How does an antibody hold a surface where hydrophobic side chains lie among basic residues and exposed backbone? It has to cover the nonpolar parts without burying polar groups that find no partner. That is the problem posed by this site on the BAH domain of ASI1-immunoprecipitated protein 3 from Arabidopsis thaliana.

Target sequence: NTYDLEVPVLLVPEDKSQKPYVAIIKDITQTKDGSMMILGQWFYRPEEAEKRGGGNWQSSDTRELFYSFHRDEVPAESVMHRCVVYFVPAHKQLPKRKNNPGFIVRKVYDTVEKKLWKLT

Starting antibody Fv: VH: EVQLVQSGAEVKKPGASVKVSCKASGYTFTDYNMHWVRQAPGQGLEWIGYIVTFLGVATYRRKFQGRVTMTADTSTSTVYMELSSLRSEDTAVYYCARLLSLDYLYLGFDYWGQGTLVTVSS VL: DVQVTQSPSSLSASVGDRVTITCRSSQSVDIEDGISDISWYLHKPGKAPQLLIYEISNRASGVPDRFSGSGSGTDFTLTISSLQPEDFATYYCQQSDPLTFTFGQGTKVEIK

Folding the sequences together gives this model.
């Protein structure tokens, strides 16, 4: 089987009061019992990303996500549907919302150091 | 032009299974989930479940868990729904429907198949 | 489980009338959460349902201006500002919530 990899998807949150998680599918594997697992590389909503010293980053645009290098395996049944993520380097203008529905990413969140840096 | 074309009407006996197909055209099949909805005579619309087409992974309404199986064939852009252990109350018109999703937003079922009548009679 | 109740179950109206259909959900809808939604459909016998309104108030492509949606919280309304002969149909509201999709029981609109 050939599956499309590097596909952004929405994932079912653990708490139904939370917004869906967003991840890029990096790998798809099958367990011995035939269950499908995906290896996801996570995006963080600004309100989900902790600052060093406490608190969270503020949203500047409701479309904004932070990219990260955090990866985790989840059941494929967690996938809600595909989504679109625009990677927009700091020197480029944001796409117009009306013509380009989707999330935008301009920053990378370091989950260990709890720092943001700009996408180049 | 987006089209969803379903297989023809079926007549089944109680206890049998039925497999309905839904062939998609006019868009990238793997970009959208496919849902199934039915309408029994004199009743409203009832959601059954959906399949994530690019993964082939399905989620079913609890009422149908254990009796329904959905599959997708990306090479033919076709979704199948199989309902087993049929009962008379499963007599209905079955529709496939594409979920319009603009990434972070759910936007409703924008295209539907023509419907497939499944009749379960002894 | 989310329950969705429509009112009225049926109505009769003349061409040109303003028609209002209401939809009540057992759970509050907040479309800013990115997955909760209220949509409206038109369904004629022998035809597939047709999407009219999504995200409470947005008209689907090709839907005439006479159709409008409104509401918040648990109460939502579909309005047809000037009923046309082709609007004779059954109308359904539908709520989505994570992984669940619930239709109201329908409202039959008959042209008098």
């Amino acid at each position: 089987n050939t599956y499309d990899l590097e596909v952004p998807v929405l994932l079912v949150p653990e708490d139904k009061s939370q917004k869906p998680y967003v991840a890029i599918i990096k790998d798809i594997t099958q367990t011995k019992d035939g269950s499908m697992m995906i290896l996801g590389q996570w995006f963080y909503r600004p309100e989900e990303a902790e600052k060093r010293g406490g608190g969270n980053w503020q949203s500047s645009d409701t479309r904004e996500l932070f990219y990260s290098f955090h990866r985790d395996e989840v059941p494929a049944e967690s996938v809600m549907h595909r989504c679109v993520v625009y990677f927009v380097p700091a020197h480029k203008q944001l796409p117009k919302r009306k013509n380009n529905p989707g999330f935008i990413v301009r920053k990378v969140y370091d989950t260990v150091e709890k720092k943001l840096w700009k996408l180049t | 032009e987006v089209q969803l074309v379903q297989s023809g009407a079926e007549v089944k006996k109680p206890g049998a299974s039925v497999k309905v197909s839904c062939k998609a055209s006019g868009y990238t099949f793997t970009d959208y989930n496919m849902h199934w909805v039915r309408q029994a005579p004199g009743q409203g619309l009832e959601w059954i479940g959906y399949i994530v087409t690019f993964l082939g992974v399905a989620t079913y309404r609890r009422k149908f868990q254990g009796r329904v199986t959905m599959t997708a064939d990306t090479s033919t852009s076709t979704v199948y729904m199989e309902l087993s252990s049929l009962r008379s109350e499963d007599t209905a018109v079955y529709y496939c429907a594409r979920l319009l999703s603009l990434d972070y937003l759910y936007l409703g079922f924008d295209y539907w198949g023509q419907g497939t009548l499944v009749t379960v009679s002894s | 489980d989310v329950q969705v109740t429509q009112s009225p179950s049926s109505l009769s109206a003349s061409v040109g009338d303003r028609v209002t259909i209401t939809c009540r959900s057992s759970q509050s809808v907040d479309i800013e959460d990115g997955i909760s939604d209220i949509s409206w459909y038109l369904h004629k016998p022998g035809k597939a349902p047709q999407l009219l309104i999504y995200e409470i108030s947005n008209r689907a492509s090709g839907v005439p201006d006479r159709f409008s949606g409104s509401g918040s919280g648990t109460d939502f309304t579909l309005t047809i500002s000037s009923l046309q002969p082709e609007d004779f149909a059954t109308y359904y509201c539908q709520q989505s919530d994570p992984l669940t999709f619930t239709f109201g029981q329908g409202t039959k609109v008959e042209i008098k």

All structures and binding outcomes here are computed predictions, untested by experiment. Numbering is sequential along each chain, with no antibody scheme. Binder residues carry VH or VL, and unprefixed residues are the target's.

## Mutant 1: three changes in CDR-H2

With VH Y50I/L55F/V57H applied, binding is presumably much reduced. VH Ile50 meets His81, where the tyrosine grazed Val79 and Met80. VH Phe55 reaches beyond Val79 to Tyr3, Met36 and Ala76, and VH His57 trades Ala76 contact for hydrogen bonds to the Glu77 and Val79 backbone.

But the pose shifts: VH Phe54 leaves Val7 and Val9, and VH Asp31 loses its salt bridge to Arg82. These losses may outweigh the gains, though no single change can be blamed. The starting design remains the running best.

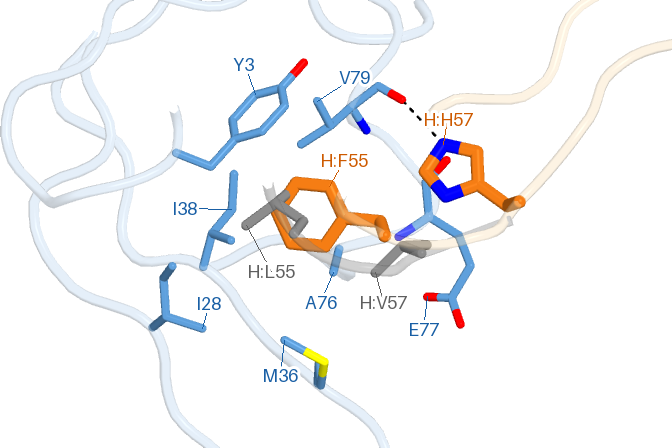
VH L55F/V57H near Tyr3, Met36, Glu77 and Val79, with old side chains gray, new ones orange and target residues blue. Each close-up shows one of several predicted models, with close polar atoms joined by dashes; the text goes by what most predictions agree on, which may be fewer bonds.

## Mutant 2: VH position 31

Probably, VH D31N leaves the antibody binding about as tightly. The salt bridge to Arg82 becomes a hydrogen bond from a neutral amide, suggesting that the negative charge is dispensable. The change is set aside.

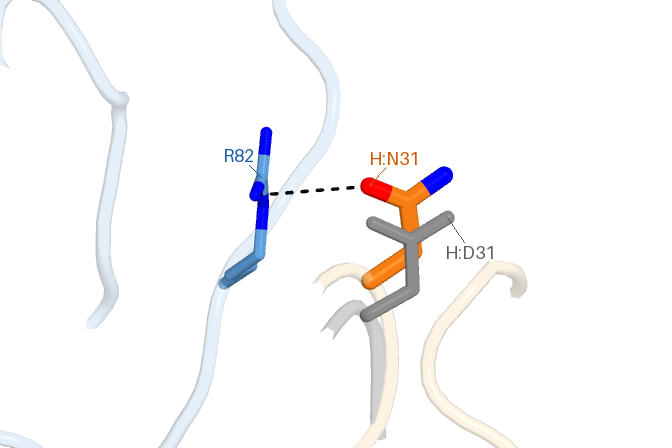
VH D31N beside Arg82.

## Mutant 3: VL position 33

VL D33Y gives what is predicted to be an equally good binder. The aspartate only skims Lys19 and Pro20, whereas tyrosine hydrogen-bonds to Lys19 and Glu47 and rests against Thr62. Elsewhere, VH Asp103 loses its bond to the Gly102 backbone, possibly offsetting the gain. The running best stands.

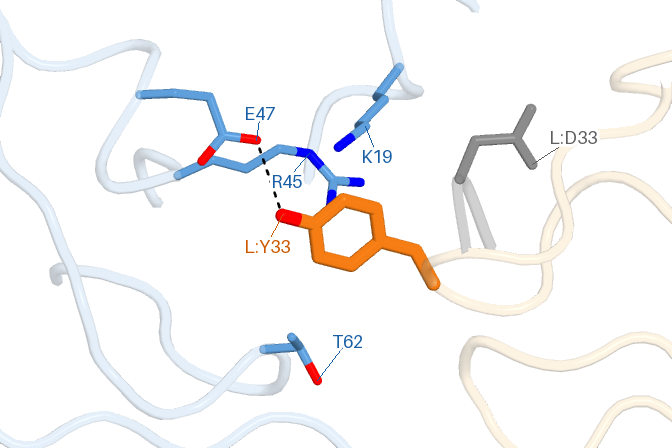
VL D33Y near Lys19, Glu47 and Thr62, with the old binder overlaid on the new pose.

## Mutant 4: CDR-H2 and CDR-L1

Against the running best, VH V52I with VL D33Q/I35L likely ties on binding. VH Ile52 firms up a marginal contact with Val79, VL Gln33 bonds to the backbone from Lys16 to Gln18, and VL Leu35 adds Pro13 and Lys16 to its Pro20 and Met80 contacts. The contacts do not explain the tie, and none of the changes is kept.

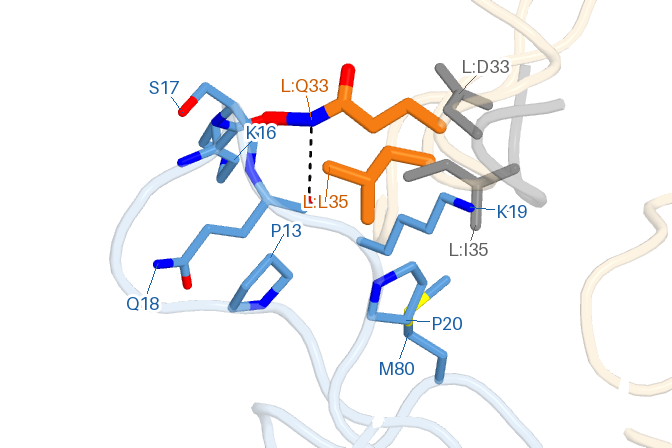
VL D33Q/I35L with Pro13, the Lys16 to Pro20 loop and Met80.

## Mutant 5: charge reversal in CDR-L1

The VL D33K variant's modelled grip is no tighter or looser than before. Unlike the loosely engaged aspartate, lysine lies along Ser17 and Lys19 and bonds to the Ser17 backbone. Acidic, aromatic and basic side chains all fare alike here, so this position seems to contribute little. The aspartate stays.

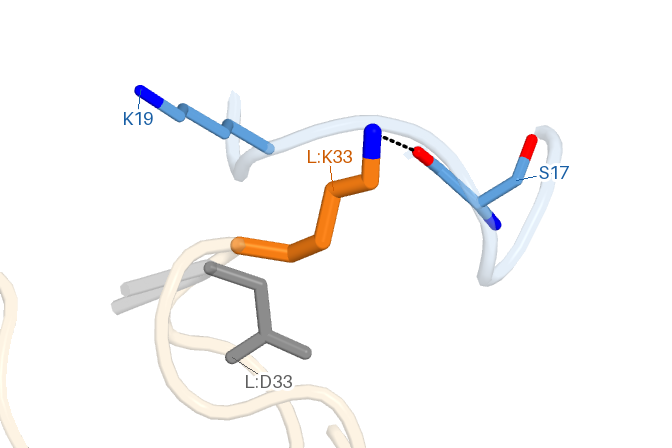
VL D33K beside Ser17 and Lys19.

## Mutant 6: a longer amide in CDR-H1

With VH D31Q applied, binding is presumably maintained. Glutamine gives up the salt bridge and hardly reaches Arg82, while VH Tyr104 exchanges Phe103 contact for hydrogen bonds to His81 and Arg97. Either the bridge is worth little or these bonds compensate. The running best is unchanged.

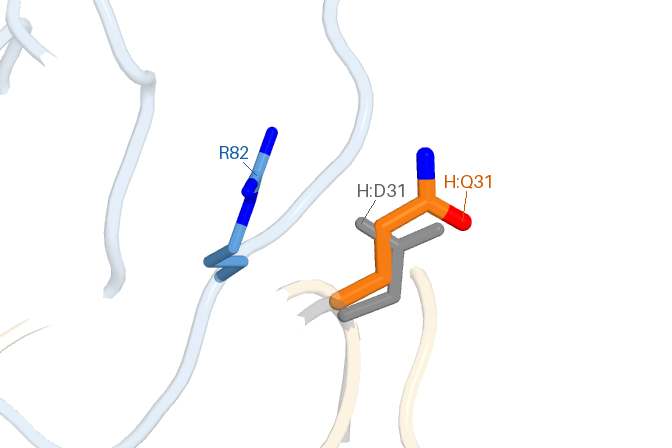
VH D31Q near Arg82.

## Mutant 7: CDR-H2 and CDR-H3

Probably, VH V57G/D103N/Y104H leaves the antibody binding less tightly. Glycine abandons the valine's contacts with Ala76 and Glu77. VH Asn103 touches Pro101 instead of bonding to Gly102, and VH His104 meets Val84 instead of Phe103. The pose shifts and, as in mutant 1, VH Phe54 comes off Val7 and Val9, a plausible common cause. The changes are dropped.

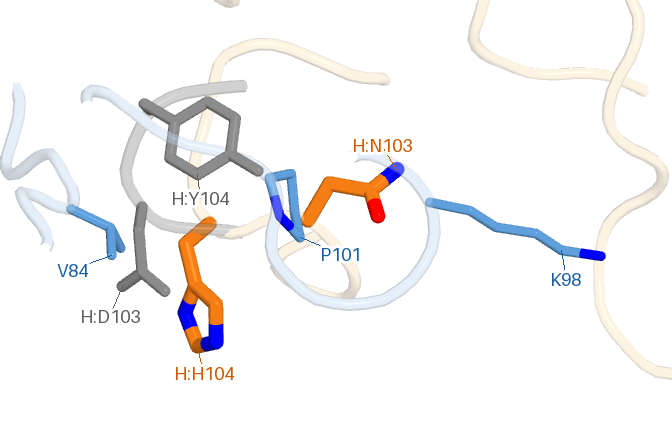
VH D103N/Y104H near Val84, Lys98 and Pro101, with the old binder overlaid on the new pose.

## Mutant 8: VL position 100

VL T100S is expected to make an equally good binder. Neither side chain has lasting contact with the target, which probably explains why losing a methyl group matters little. The threonine stays.

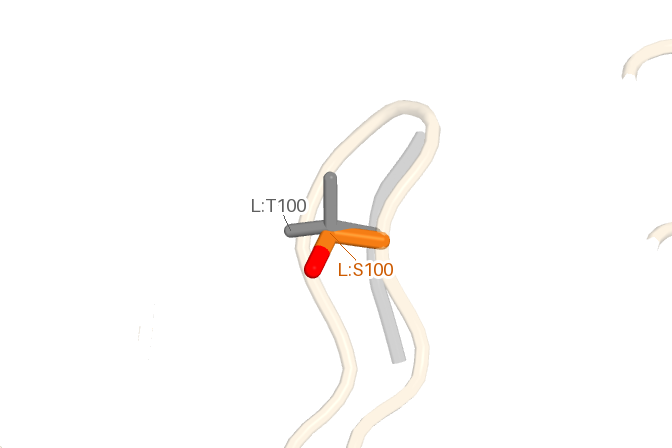
VL T100S, with no target residue close enough to draw.

## Mutant 9: VL position 99

Against the running best, VL L99I likely ties. Moving the branch toward the backbone loosens contact with Val12, so close packing by this leucine appears unnecessary. The change is not kept.

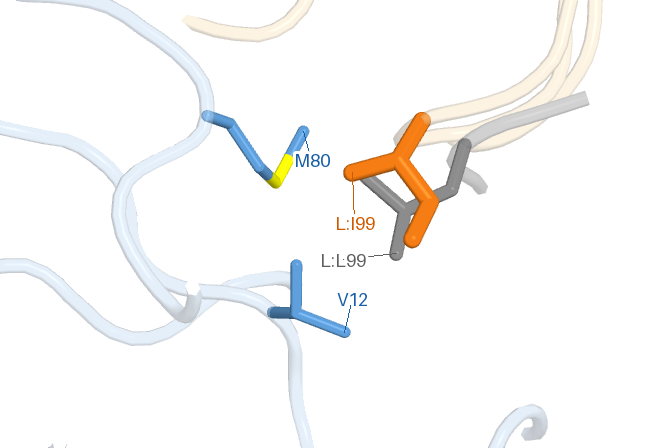
VL L99I near Val12 and Met80.

## Mutant 10: VH position 30

The VH T30D variant's predicted grip is about the same as before. The hydrogen bond to Arg82 comes from the binder's backbone and survives. The new carboxylate sits near Asp4, but any repulsion carries no evident net cost. The starting design is still the running best.

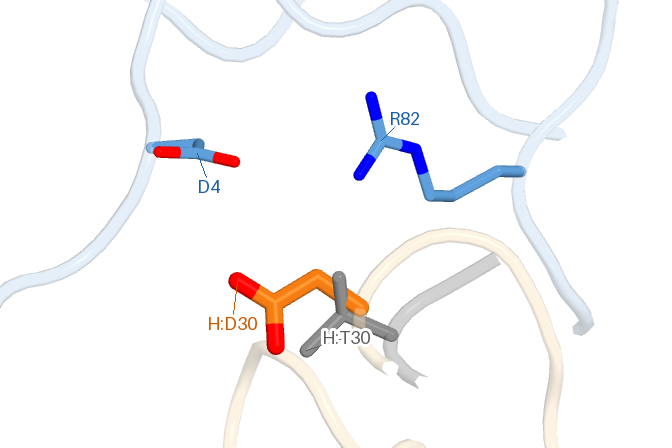
VH T30D with Asp4 and Arg82.

## Mutant 11: changes in three loops

With VH V52I/L102Y and VL L99K applied, binding is presumably maintained. VH Ile52 settles against Val79, and VH Tyr102 keeps the leucine's Pro101 contact. VL Lys99 retains Val12 and adds a bond to the Glu77 backbone, while VH Asp103 loses its bond to Gly102. Gains and losses may cancel, and nothing is carried forward.

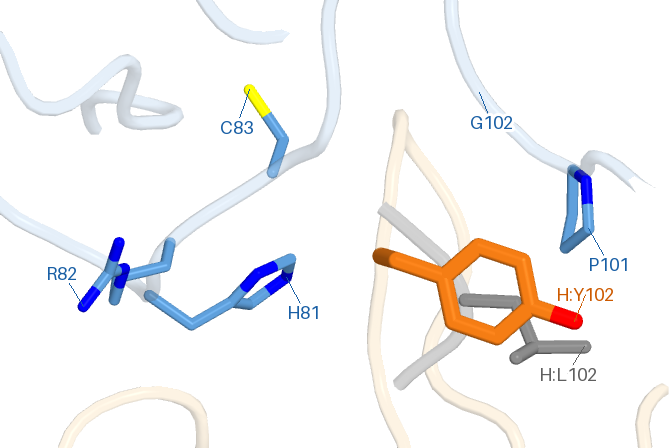
VH L102Y near His81, Cys83, Pro101 and Gly102.

## Mutant 12: VL position 98

Probably, VL P98Y leaves the antibody binding more tightly. Proline merely brushes Lys16, whereas tyrosine lies against Pro20 and Met80. A broad aromatic face suits both a proline ring and a methionine thioether, so covering this nonpolar patch is the likely benefit. Made alone, the change earns the credit and enters the running best.

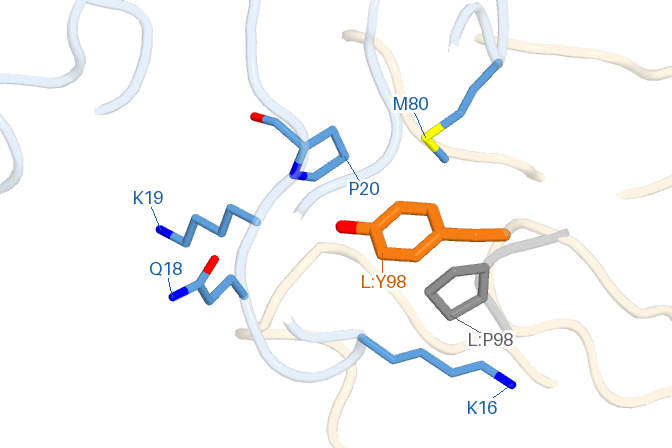
VL P98Y with Lys16, Gln18, Pro20 and Met80.

## Mutant 13: VH position 106

VH Y106P makes a slightly stronger binder in the prediction. The tyrosine's contact with His81 disappears, and proline makes no steady contact of its own. However, VL Tyr98 now reaches Leu10 and VL Leu99 reaches Met80. The effect may be indirect, with a smaller, stiffer residue letting CDR-L3 seat better. The running best now carries VL P98Y and VH Y106P.

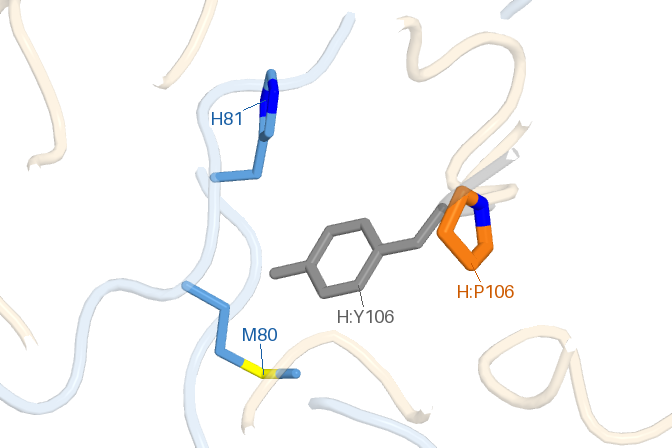
VH Y106P near Met80 and His81.

## Mutant 14: an amide and two tyrosines

Against the running best, VH D31N/P106Y with VL I35Y likely loses on binding. VH Asn31 replaces the Arg82 salt bridge with a hydrogen bond, and the restored VH Tyr106 finds no steady partner. VL Ile35 had only grazed Gln18 in the running best; tyrosine there contacts Leu10, Pro20 and Met80 and bonds to Arg45.

The pose shifts and VL Tyr98 loses Leu10, so the added rings may compete for room with it. The set is discarded.

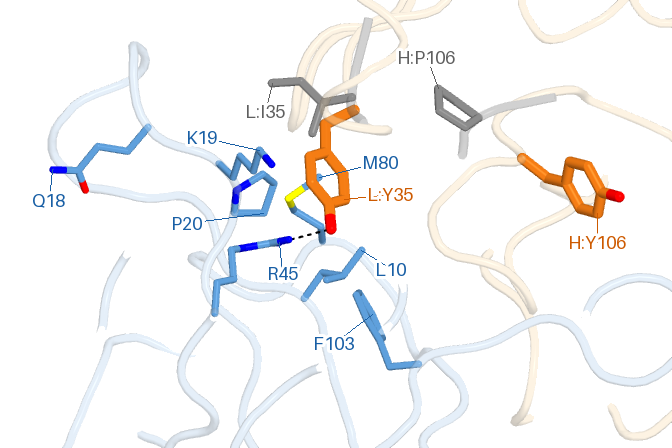
VL I35Y and VH P106Y with Leu10, Pro20, Arg45, Met80 and Phe103.

## Mutant 15: VH position 30 revisited

The VH T30D variant's computed grip is again neither tighter nor looser. This time the backbone bond to Arg82 is lost and the carboxylate still lies near Asp4. New contacts between VH Tyr104 and Pro101 may compensate. The threonine stays.

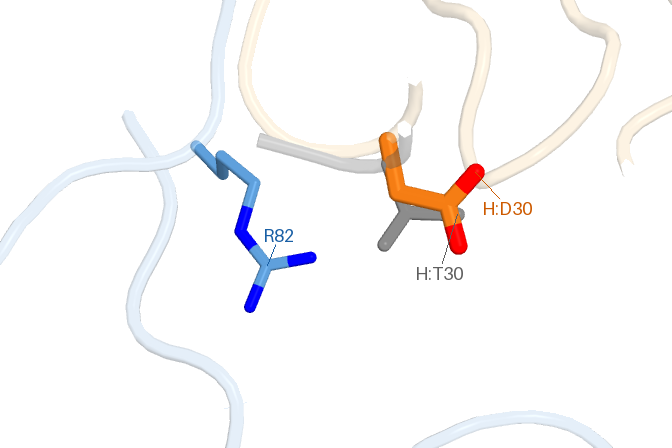
VH T30D near Arg82.

## Mutant 16: an amide, a tyrosine and a lysine

With VH D31N and VL I35Y/L99K applied, binding is presumably slightly enhanced. VH Asn31 hydrogen-bonds to Arg82 in place of the salt bridge. In a shifted pose, VL Tyr35 rests on Gln18 and Pro20, where isoleucine scarcely reached Gln18. VL Lys99 gives up the leucine's Met80 contact, keeps Val12 and bonds to the backbone of Glu77 and Val79.

Lysine plausibly fits because its hydrocarbon stem can cover valine while its amine reaches carbonyls. Mutant 14 shares the other two changes, so VL Lys99, the retained VH Pro106 or both could explain the difference. All three changes join the running best.

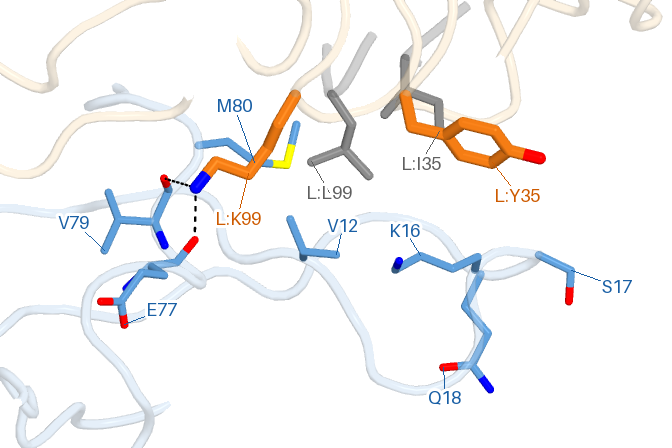
VL I35Y/L99K with Val12, Gln18, Glu77 and Val79.

## Mutant 17: a tyrosine and two methionines

Probably, VH T30Y/F54M with VL G34M leaves the antibody binding less tightly. VH Tyr30 leans on Asp4 and loses the backbone bond to Arg82. VH Met54 keeps Val7 and Ile25 and gains Asp4, but lets go of Val9 and Arg82. VL Met34, like the glycine, remains peripheral. A flexible methionine may fill the hydrophobic patch less well than a ring, though that change is not isolated. The running best stands.

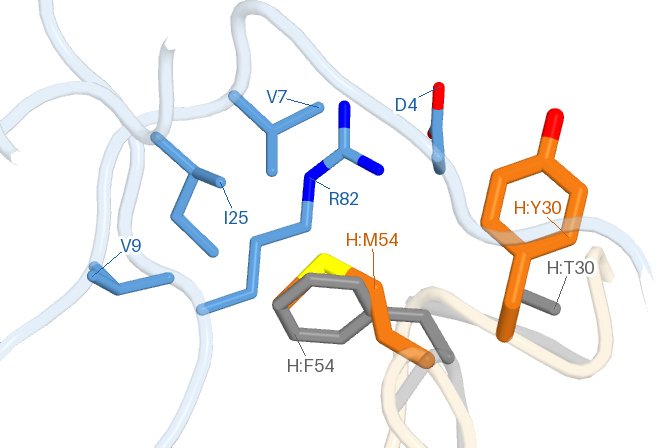
VH T30Y/F54M with Asp4, Val7, Val9, Ile25 and Arg82.

## What this target wants

The overall best is mutant 16, which carries VH D31N/Y106P and VL I35Y/P98Y/L99K and is predicted to bind far better than the start.

Final sequence: VH: EVQLVQSGAEVKKPGASVKVSCKASGYTFTNYNMHWVRQAPGQGLEWIGYIVTFLGVATYRRKFQGRVTMTADTSTSTVYMELSSLRSEDTAVYYCARLLSLDYLPLGFDYWGQGTLVTVSS VL: DVQVTQSPSSLSASVGDRVTITCRSSQSVDIEDGYSDISWYLHKPGKAPQLLIYEISNRASGVPDRFSGSGSGTDFTLTISSLQPEDFATYYCQQSDYKTFTFGQGTKVEIK

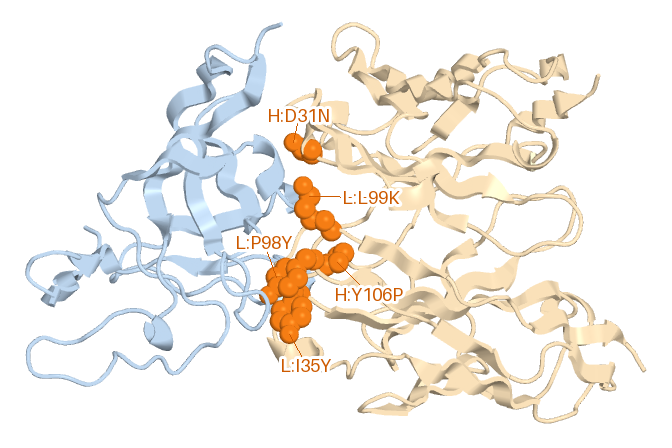
The final complex, with the target pale blue, the binder pale orange and side chains that differ from the start as orange spheres.

The predictions favor an aromatic ring on each of two nonpolar patches. VL Tyr98 has the clearest support: it covers Pro20 and Met80 and, in the final pose, also contacts Val12 and Pro13 and bonds to the Lys16 and Gln18 backbone. VH Phe54 lies against Val7, Val9, Ile25 and Arg82, with aliphatic VH Val52, VH Leu55 and VH Val57 nearby. Its importance is inferred from combined changes that disturb it and fare worse.

Around these rings, the favored design offers hydrogen bonds to exposed target backbone, from VH Asn33 and VH Tyr50 to Met80 and from VL Lys99 to Glu77 and Val79. A neutral partner suffices for Arg82, and proline is slightly preferred to tyrosine at VH 106. VL Tyr35 and VL Lys99 are supported only as part of a combination.

The predictions argue against remodelling the VH loops in ways that pull VH Phe54 off its valines, and show no gain from extra hydrogen bonds at VL 33 or an acid at VH 30. More contacts alone do not bring better predicted binding, so each change is best judged by whether both rings stay seated.